Interviewer: The target is a peptidoglycan binding-like domain-containing protein from a Verrucomicrobiota bacterium: MDAFHRHRHEWHDRDWWHNHCDTIVFVTTGYYFLDGSYWYPAFGYDPLNSYYDYDGPIYTYGNLLPDEVIANVQVALQNAGYYFGQITGSLSFDTRAALANFQRDYGLEITGAIDEATVGTLGLSQSDSEFQTDSQF

The starting design is a 90-residue minibinder: PIRFTPRFIRRYLDRMAEAQEAHGPTPETYGNMAQAGFNLFKRLRRRSPRLARLFLRLYRRRFPDAVPYLEEAFRREGLLPIYFRFLRGQ

Predicted complex (target, then binder):
């Protein structure tokens, strides 16, 4: 079962989430839970934070939170010449369009999303702490 | 890692031009271009100084109105002397 079909709009109350998920985090756009290597919306965890502009999976690596992964992807897309907006940590329309263009040009499935293949092709899931920490120019 | 070539530089600038056209010639657009260009320069400088120089020369030729924003990015990071060194006779 691929990541894009798991947990689609899976609504549960807060007690359910606490009893069935080990990792739930809050970022700017709401609560997410971790399953495998993907973040998913935790629909129903907080009824007041149940709107998600992007409601699909977000691949993660290096224990990164959803907004941290998105920011790294935005920087990588900028370096590759696909994204020239601000580094927001939000999967906006411009960011999803840049992902789709990158995916098309690199022969990937055109998901417009942060998936494992795309992160790998961007060079982000490798051992490259120099690149992500900026401490080793 | 990205393989840096002159073709990469030209394609990068083509896409930057497309973004400028889509978002308009505004201070925000020029600021975003400058951030992107400054970040690419830093990566190019460490891997291929010749490509970093080519990038700066082509950027200035293609986006003359955006140049002050790029120069401000270099100035703010204390790298303006490096910027002009790469442009002079090299």
């Amino acid at each position: 079962m691929d990541a894009f079909h798991r947990h689609r709009h899976e609504w549960h109350d807060r007690d359910w989430w606490h009893n069935h998920c080990d990792t739930i985090v809050f970022v700017t756009t709401g609560y997410y839970f971790l399953d495998g290597s993907y973040w998913y919306p935790a629909f129903g965890y907080d009824p007041l934070n149940s709107y998600y502009d992007y409601d699909g999976p977000i691949y993660t690596y290096g224990n990164l939170l959803p907004d941290e992964v998105i920011a790294n992807v935005q920087v990588a897309l900028q370096n590759a010449g696909y994204y020239f907006g601000q580094i927001t940590g939000s999967l906006s329309f411009d960011t999803r369009a840049a992902l789709a263009n990158f995916q098309r040009d690199y022969g990937l499935e055109i998901t417009g999303a942060i998936d494992e293949a795309t992160v790998g092709t961007l060079g982000l899931s490798q051992s490259d702490s120099e690149f992500q920490t900026d401490s080793q120019f | 890692p990205i393989r840096f070539t002159p073709r990469f530089i030209r394609r990068y600038l083509d896409r930057m031009a497309e973004a400028q056209e889509a978002h308009g010639p505004t201070p925000e657009t020029y600021g975003n271009m400058a951030q992107a260009g400054f970040n690419l320069f830093k990566r190019l400088r460490r891997r291929s100084p010749r490509l970093a120089r080519l990038f700066l020369r082509l950027y200035r030729r293609r986006f003359p109105d955006a140049v002050p924003y790029l120069e401000e990015a270099f100035r703010r990071e204390g790298l303006l002397p490096i910027y002009f060194r790469f442009l002079r006779g090299q």

Where do they meet?

Designer: Mainly at target residues Q78 to G85, running from a helix into a loop. The binder's helix 1 covers A80, G81, Y82 and F84 and reaches D105, while its helix 2 meets Q78, N79, F84 and G85. Every structure and verdict here comes from computation, with no affinity measured.

Interviewer: Binder F4, in the opening loop, has no lasting target contact. Evaluate F4L against the parent sequence, the best design so far: better, worse or equivalent?

Designer: Predicted to be equivalent. Leucine makes no lasting contact either, so the target probably cannot tell these hydrophobic side chains apart. The parent sequence stays.

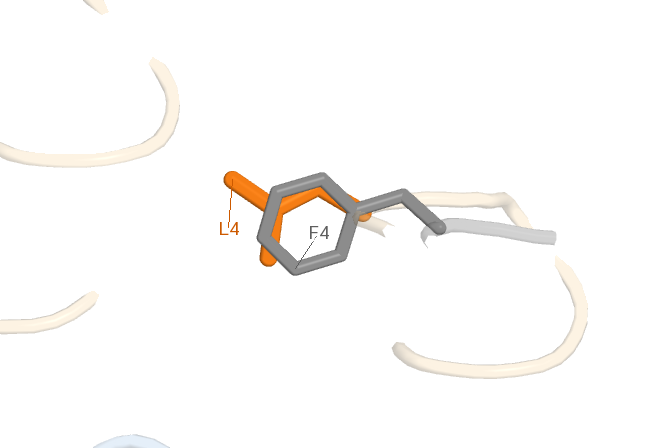
F4L, with no target residue near enough to draw; close-ups show old side chains in gray, new ones in orange and target residues in blue. The close-ups each come from a single predicted structure, whose polar contacts are dashed; the text goes by what most predictions agree on, which may be fewer bonds.

Interviewer: Binder R15, in helix 1, lies against target G81, Y82 and F84 and forms a salt bridge with D105. Binder N32, in helix 2, rests on G85. Is R15P/N32S a worse binder?

Designer: Yes, far worse in the prediction, with no reliable placement on the target. Proline cannot pair with D105 and tends to break helices, though serine may contribute too.

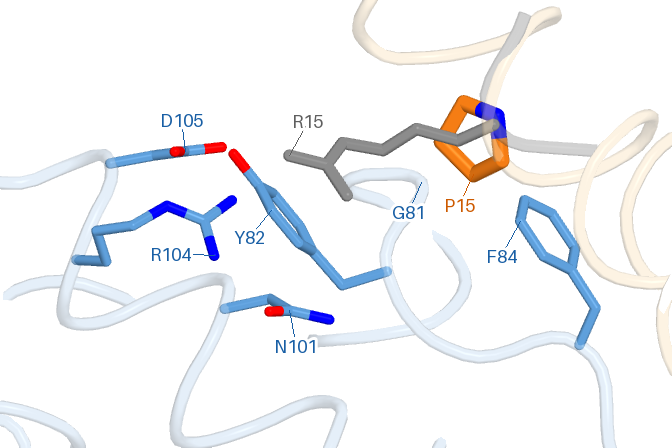
R15P with target G81, Y82, F84 and D105.

Interviewer: In helix 2, binder Q35 grazes target Q78 and I87, and A36 sits against Q78 and F84. With Q35F/A36Q, should we expect improvement?

Designer: No, expect a steep decline. The mutant has no convincing docked position. Both side chains grow, so crowding is plausible, but their effects cannot be separated.

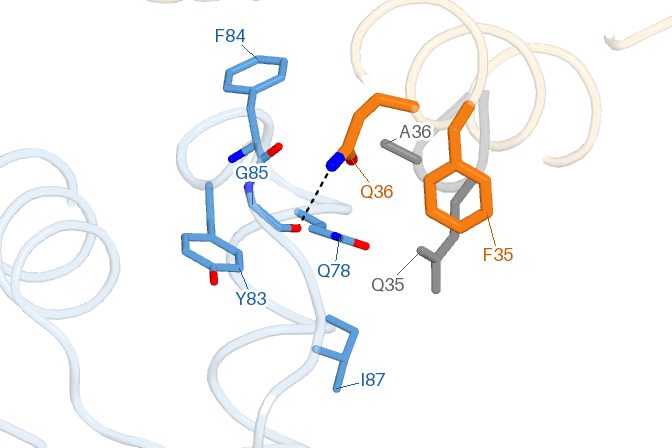
Q35F/A36Q with target Q78, F84 and I87.

Interviewer: Return to R15, paired with target D105, and N32, against G85. After R15K/N32S, how well does it bind?

Designer: Probably far less well, and its placement is uncertain. Lysine keeps the charge but lacks arginine's flat, hydrogen-bonding tip. That could matter, although N32S is again present and could be responsible.

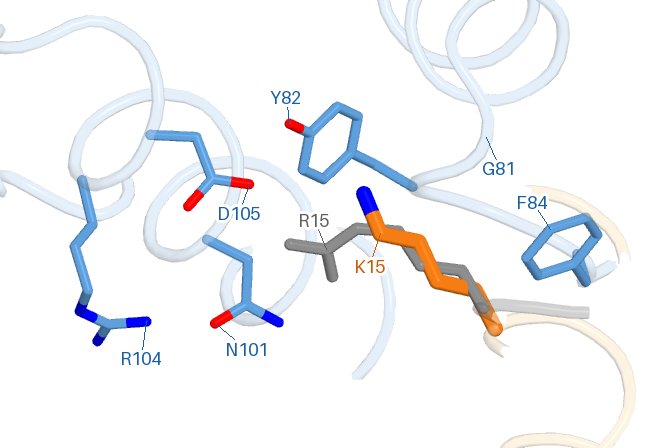
R15K with target G81, Y82, F84 and D105.

Interviewer: Binder F8, in helix 1, covers target A80, and R15 spans the loop and D105. Which way does F8L/R15A push binding?

Designer: Sharply downward, by prediction, leaving no dependable arrangement. Both side chains shrink, which may strip away too much contact, and alanine offers D105 nothing.

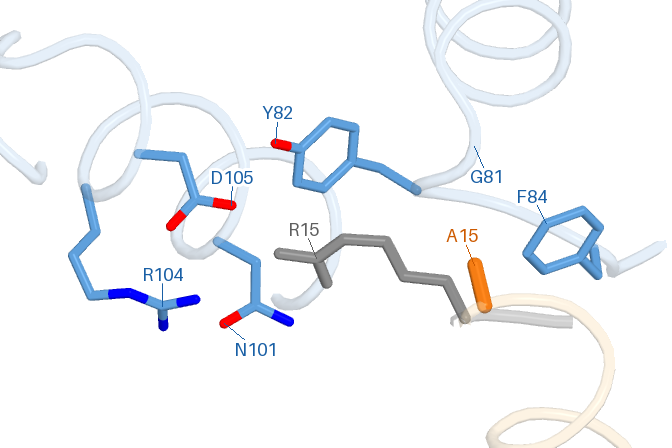
R15A with target G81, Y82, F84 and D105.

Interviewer: Binder R46, in helix 2, touches F137 at the target's C-terminus. Claim: R46Y and the parent sequence bind about equally. True or false?

Designer: True, as modelled. Tyrosine holds no persistent contact, which suggests that touching F137 is worth little. The parent sequence is unchanged.

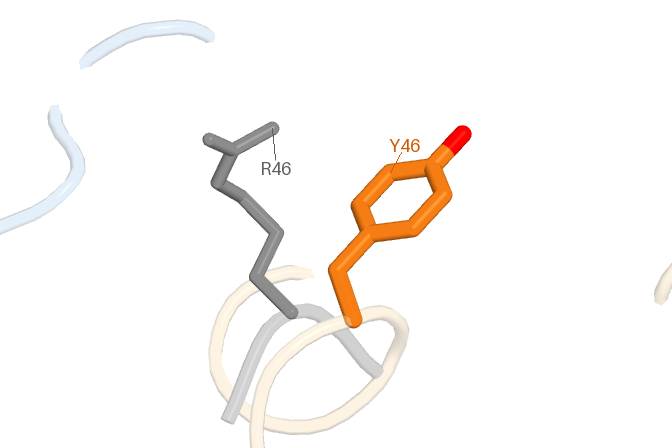
R46Y, with no target residue near enough to draw.

Interviewer: Binder N32 meets target G85, and K42, also in helix 2, brushes F137. How does N32E/K42R rate: better, worse or equivalent?

Designer: Much worse in the prediction, without a credible binding position. Glutamate may put an unpaired charge beside the target loop, but neither substitution appears alone.

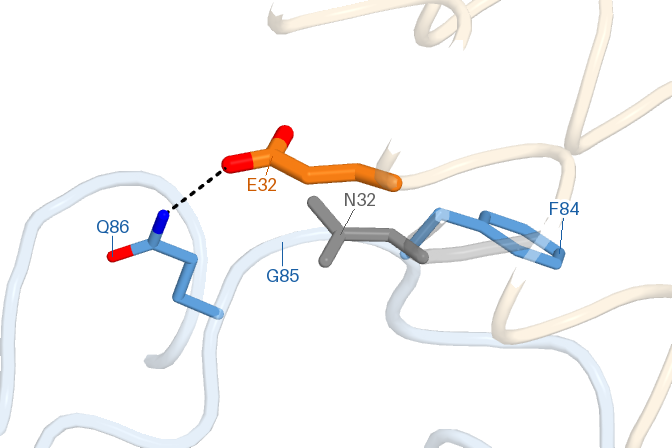
N32E with target F84, G85 and Q86.

Interviewer: Binder A19, in helix 1, touches target F84, while N32 touches G85. Does A19V/N32Y bind worse?

Designer: Yes, it is predicted to bind far worse, and where it sits is unclear. Tyrosine may be too bulky at 32, and branched valine suits helices less than alanine. Either could be responsible.

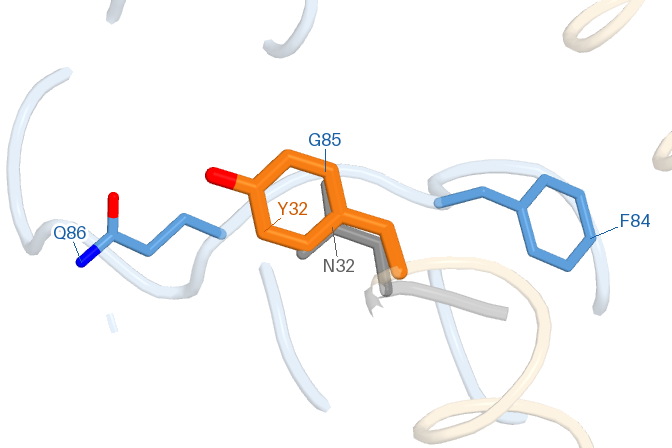
N32Y with target F84, G85 and Q86.

Interviewer: P1, at the binder's N-terminus, has no regular partner on the target. Should P1E improve things?

Designer: No, expect no meaningful change. Glutamate finds no partner either, so its charge probably just faces water. It is not kept.

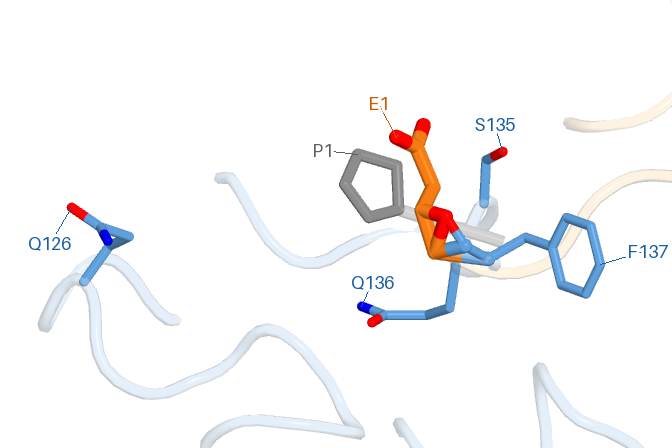
P1E with target Q126, S135, Q136 and F137.

Interviewer: Take binder A36, against target Q78 and F84, and K42, skimming F137. How well does A36I/K42R bind?

Designer: Probably less well than the parent sequence. I36 still meets Q78 and F84, R42 has no lasting contact, and the binder shifts. Its Y12 and N32 gain hydrogen bonds to the backbone of Q78 and F84 respectively, but N32 leaves G85 and N39 loses its hydrogen bond to Q78. Isoleucine's bulk may force that move, and the new bonds apparently do not compensate.

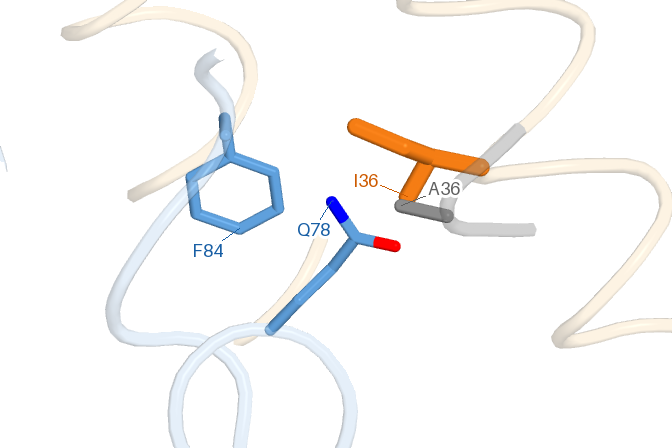
A36I with target Q78 and F84.

Interviewer: Now R15I alone, replacing the arginine that lies over target G81, Y82 and F84 and pairs with D105. In which direction does binding go?

Designer: Far downward in the prediction, with no trustworthy placement. Here position 15 alone is responsible. Isoleucine is shorter and nonpolar, so it probably cannot both cover the loop and engage D105.

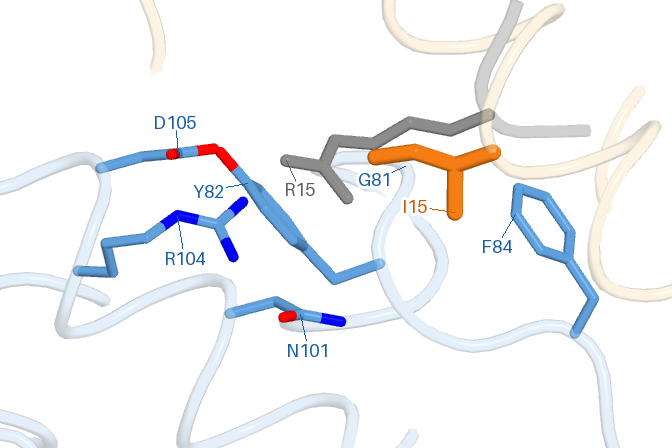
R15I with target G81, Y82, F84 and D105.

Interviewer: R15F replaces that same arginine, with its loop contacts and salt bridge. True or false: it binds about as well as the parent sequence?

Designer: False; it is computed to bind far worse, and no docked position is convincing. Phenylalanine offers a broad surface but no polar group for D105, which suggests that bulk alone is insufficient.

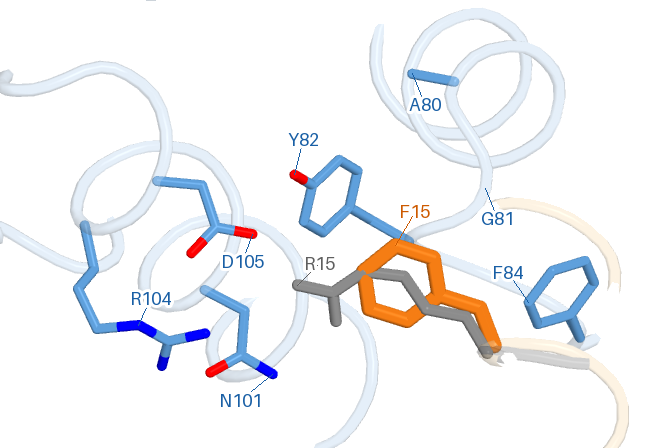
R15F with target G81, Y82, F84 and D105.

Interviewer: Back at binder P1, which holds no stable contact, is P1A better, worse or equivalent?

Designer: Equivalent, as predicted. Alanine only grazes target T121, so this terminus seems to contribute little. We still have the starting design.

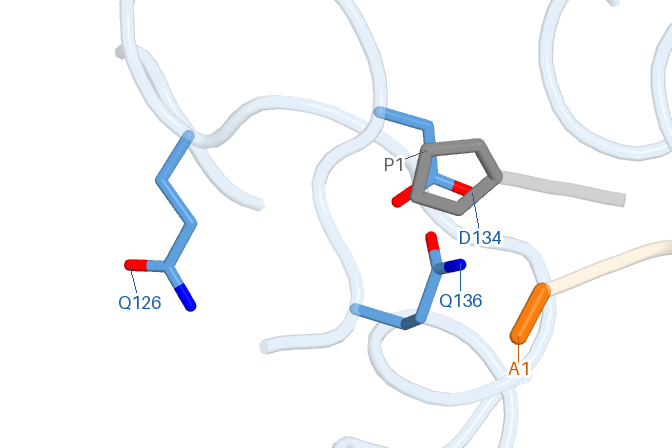
P1A with target Q126, D134 and Q136.

Interviewer: Binder A19 offers just a methyl group to target F84. Is A19Y a worse binder?

Designer: No, it is predicted to bind better. Y19 also lies against F84, and the gain comes despite binder N32 losing touch with G85. The likely reason is that a ring covers more of the phenylalanine than a methyl can. This mutant becomes the parent sequence.

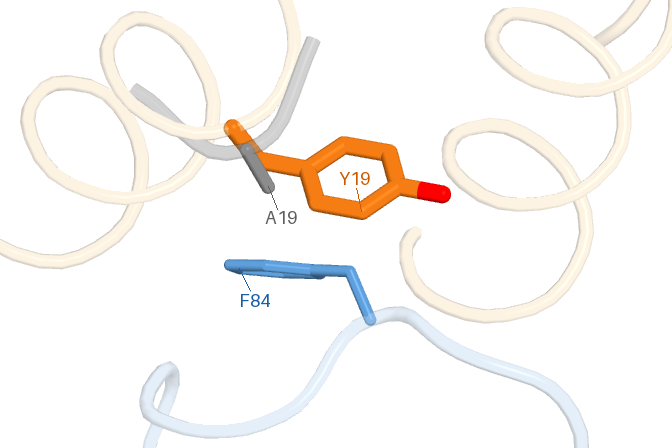
A19Y with target F84.

Interviewer: Binder Y59, in helix 3, has no sustained contact with the target. Would you expect Y59F to help?

Designer: No, expect much the same binding. F59 also stays off the interface, so the hydroxyl seems unimportant for binding. Y59 remains.

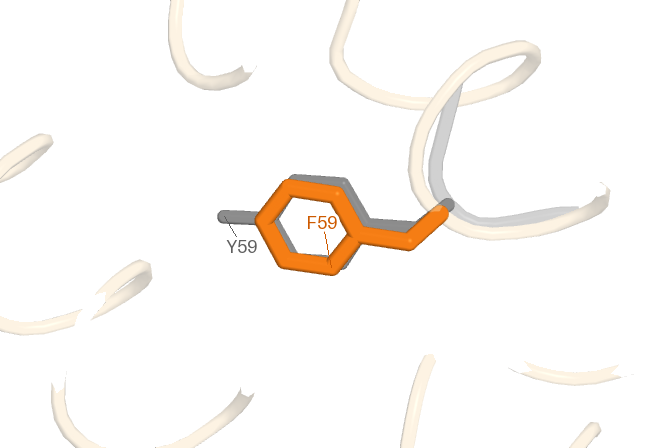
Y59F, with no target residue near enough to draw.

Interviewer: Binder F8 covers target A80, and R43, in helix 2, leans on N79. After F8Y/R43Q, how well does it bind?

Designer: Probably less well. Y8 hydrogen-bonds to the backbone of N79 in place of covering A80, Q43 only brushes N79, and binder I2 loses A80 too. The hydrogen bond may not repay the lost packing, though I cannot assign the decline to one substitution.

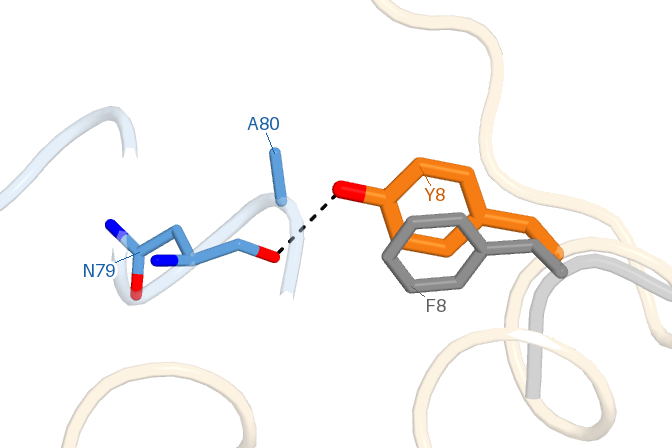
F8Y with target N79 and A80.

Interviewer: In the current parent sequence, R15 contacts target G81 and Y82, hydrogen-bonds to Y82 and the A80 backbone, and pairs with D105. H23, further along helix 1, has no steady partner. Which way does R15Y/H23N push binding?

Designer: Upward, in the prediction. Y15 lies against target Y82, F84 and N101 and hydrogen-bonds to R104 and D105, while N23 hydrogen-bonds to D94. The binder shifts: its E18 gains a hydrogen bond to N101, R43 gains one to the N79 backbone, and Y19 reaches D94. Meanwhile F8 loosens from A80, and A36 leaves Q78 and F84.

Tyrosine plausibly supplies the polar tip that phenylalanine lacked, so a salt bridge is not essential. But H23N comes with it and Y19 is now present, so Y15 cannot take sole credit. Both substitutions join the parent sequence.

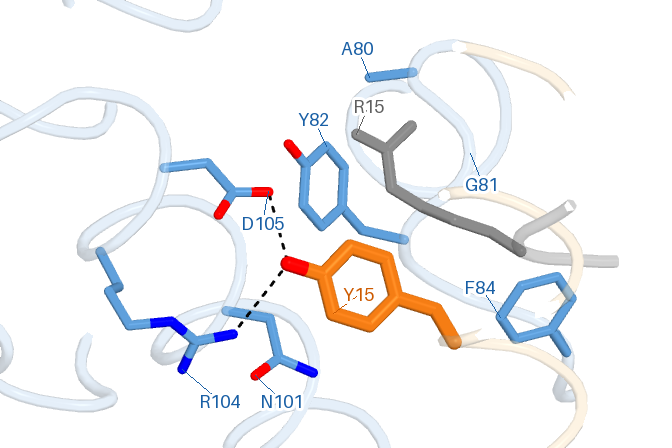
R15Y with target Y82, F84, N101, R104 and D105.

Interviewer: Binder F8 now just skims target A80, and Y12, in helix 1, lies against G81 and F84. Claim: F8Q/Y12H binds about as well as the parent sequence. True or false?

Designer: False; it is predicted to bind far worse. Q8 hydrogen-bonds to target Y82 and D105. H12 meets G81 and Y82 and hydrogen-bonds to the G81 backbone, but no longer covers F84. The binder shifts, bringing its Y15 against D105 and A36 back to F84. Trading large aromatics for smaller polar groups may cost more than the added bonds return, though the two substitutions are not separated.

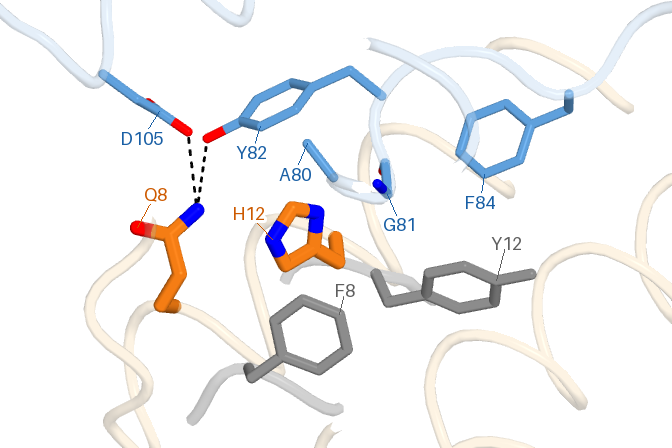
F8Q/Y12H with target A80, G81, Y82, F84 and D105.

Interviewer: Which design is best overall?

Designer: The one carrying R15Y/A19Y/H23N, predicted to bind far better than the start, with a confidently modelled interface: PIRFTPRFIRRYLDYMAEYQEANGPTPETYGNMAQAGFNLFKRLRRRSPRLARLFLRLYRRRFPDAVPYLEEAFRREGLLPIYFRFLRGQ

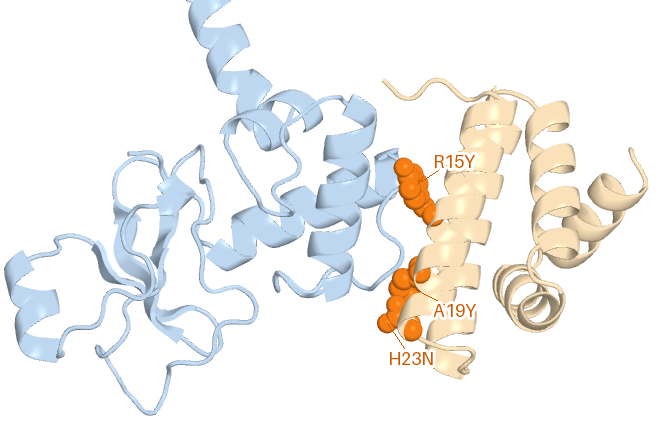
The final complex, with the target in pale blue, the binder in pale orange and the side chains that differ from the start as orange spheres.

Interviewer: So what does this target want from a binder?

Designer: The predictions favor a helix that surrounds target F84 with large hydrophobic side chains, here binder Y12, Y15, M16 and Y19. Tyrosine at 19 is the only gain traced to a single substitution. At 15, they favor a long side chain with a polar tip that reaches D105, as arginine and tyrosine do.

Around that core, they favor polar partners: binder R11 for target Y82, E18 for N101, N23 for D94, N32 for Q86 and R43 for the N79 backbone. Their individual worth is unknown.

They disfavor purely nonpolar residues at 15. More tentatively, since these substitutions come in pairs, they disfavor enlarging A36, replacing N32, or giving up the aromatics at 8 and 12, even for extra hydrogen bonds. The substitutions tried at 1, 4, 46 and 59 make little predicted difference, so the target's F84 loop and the polar residues beside it deserve the attention.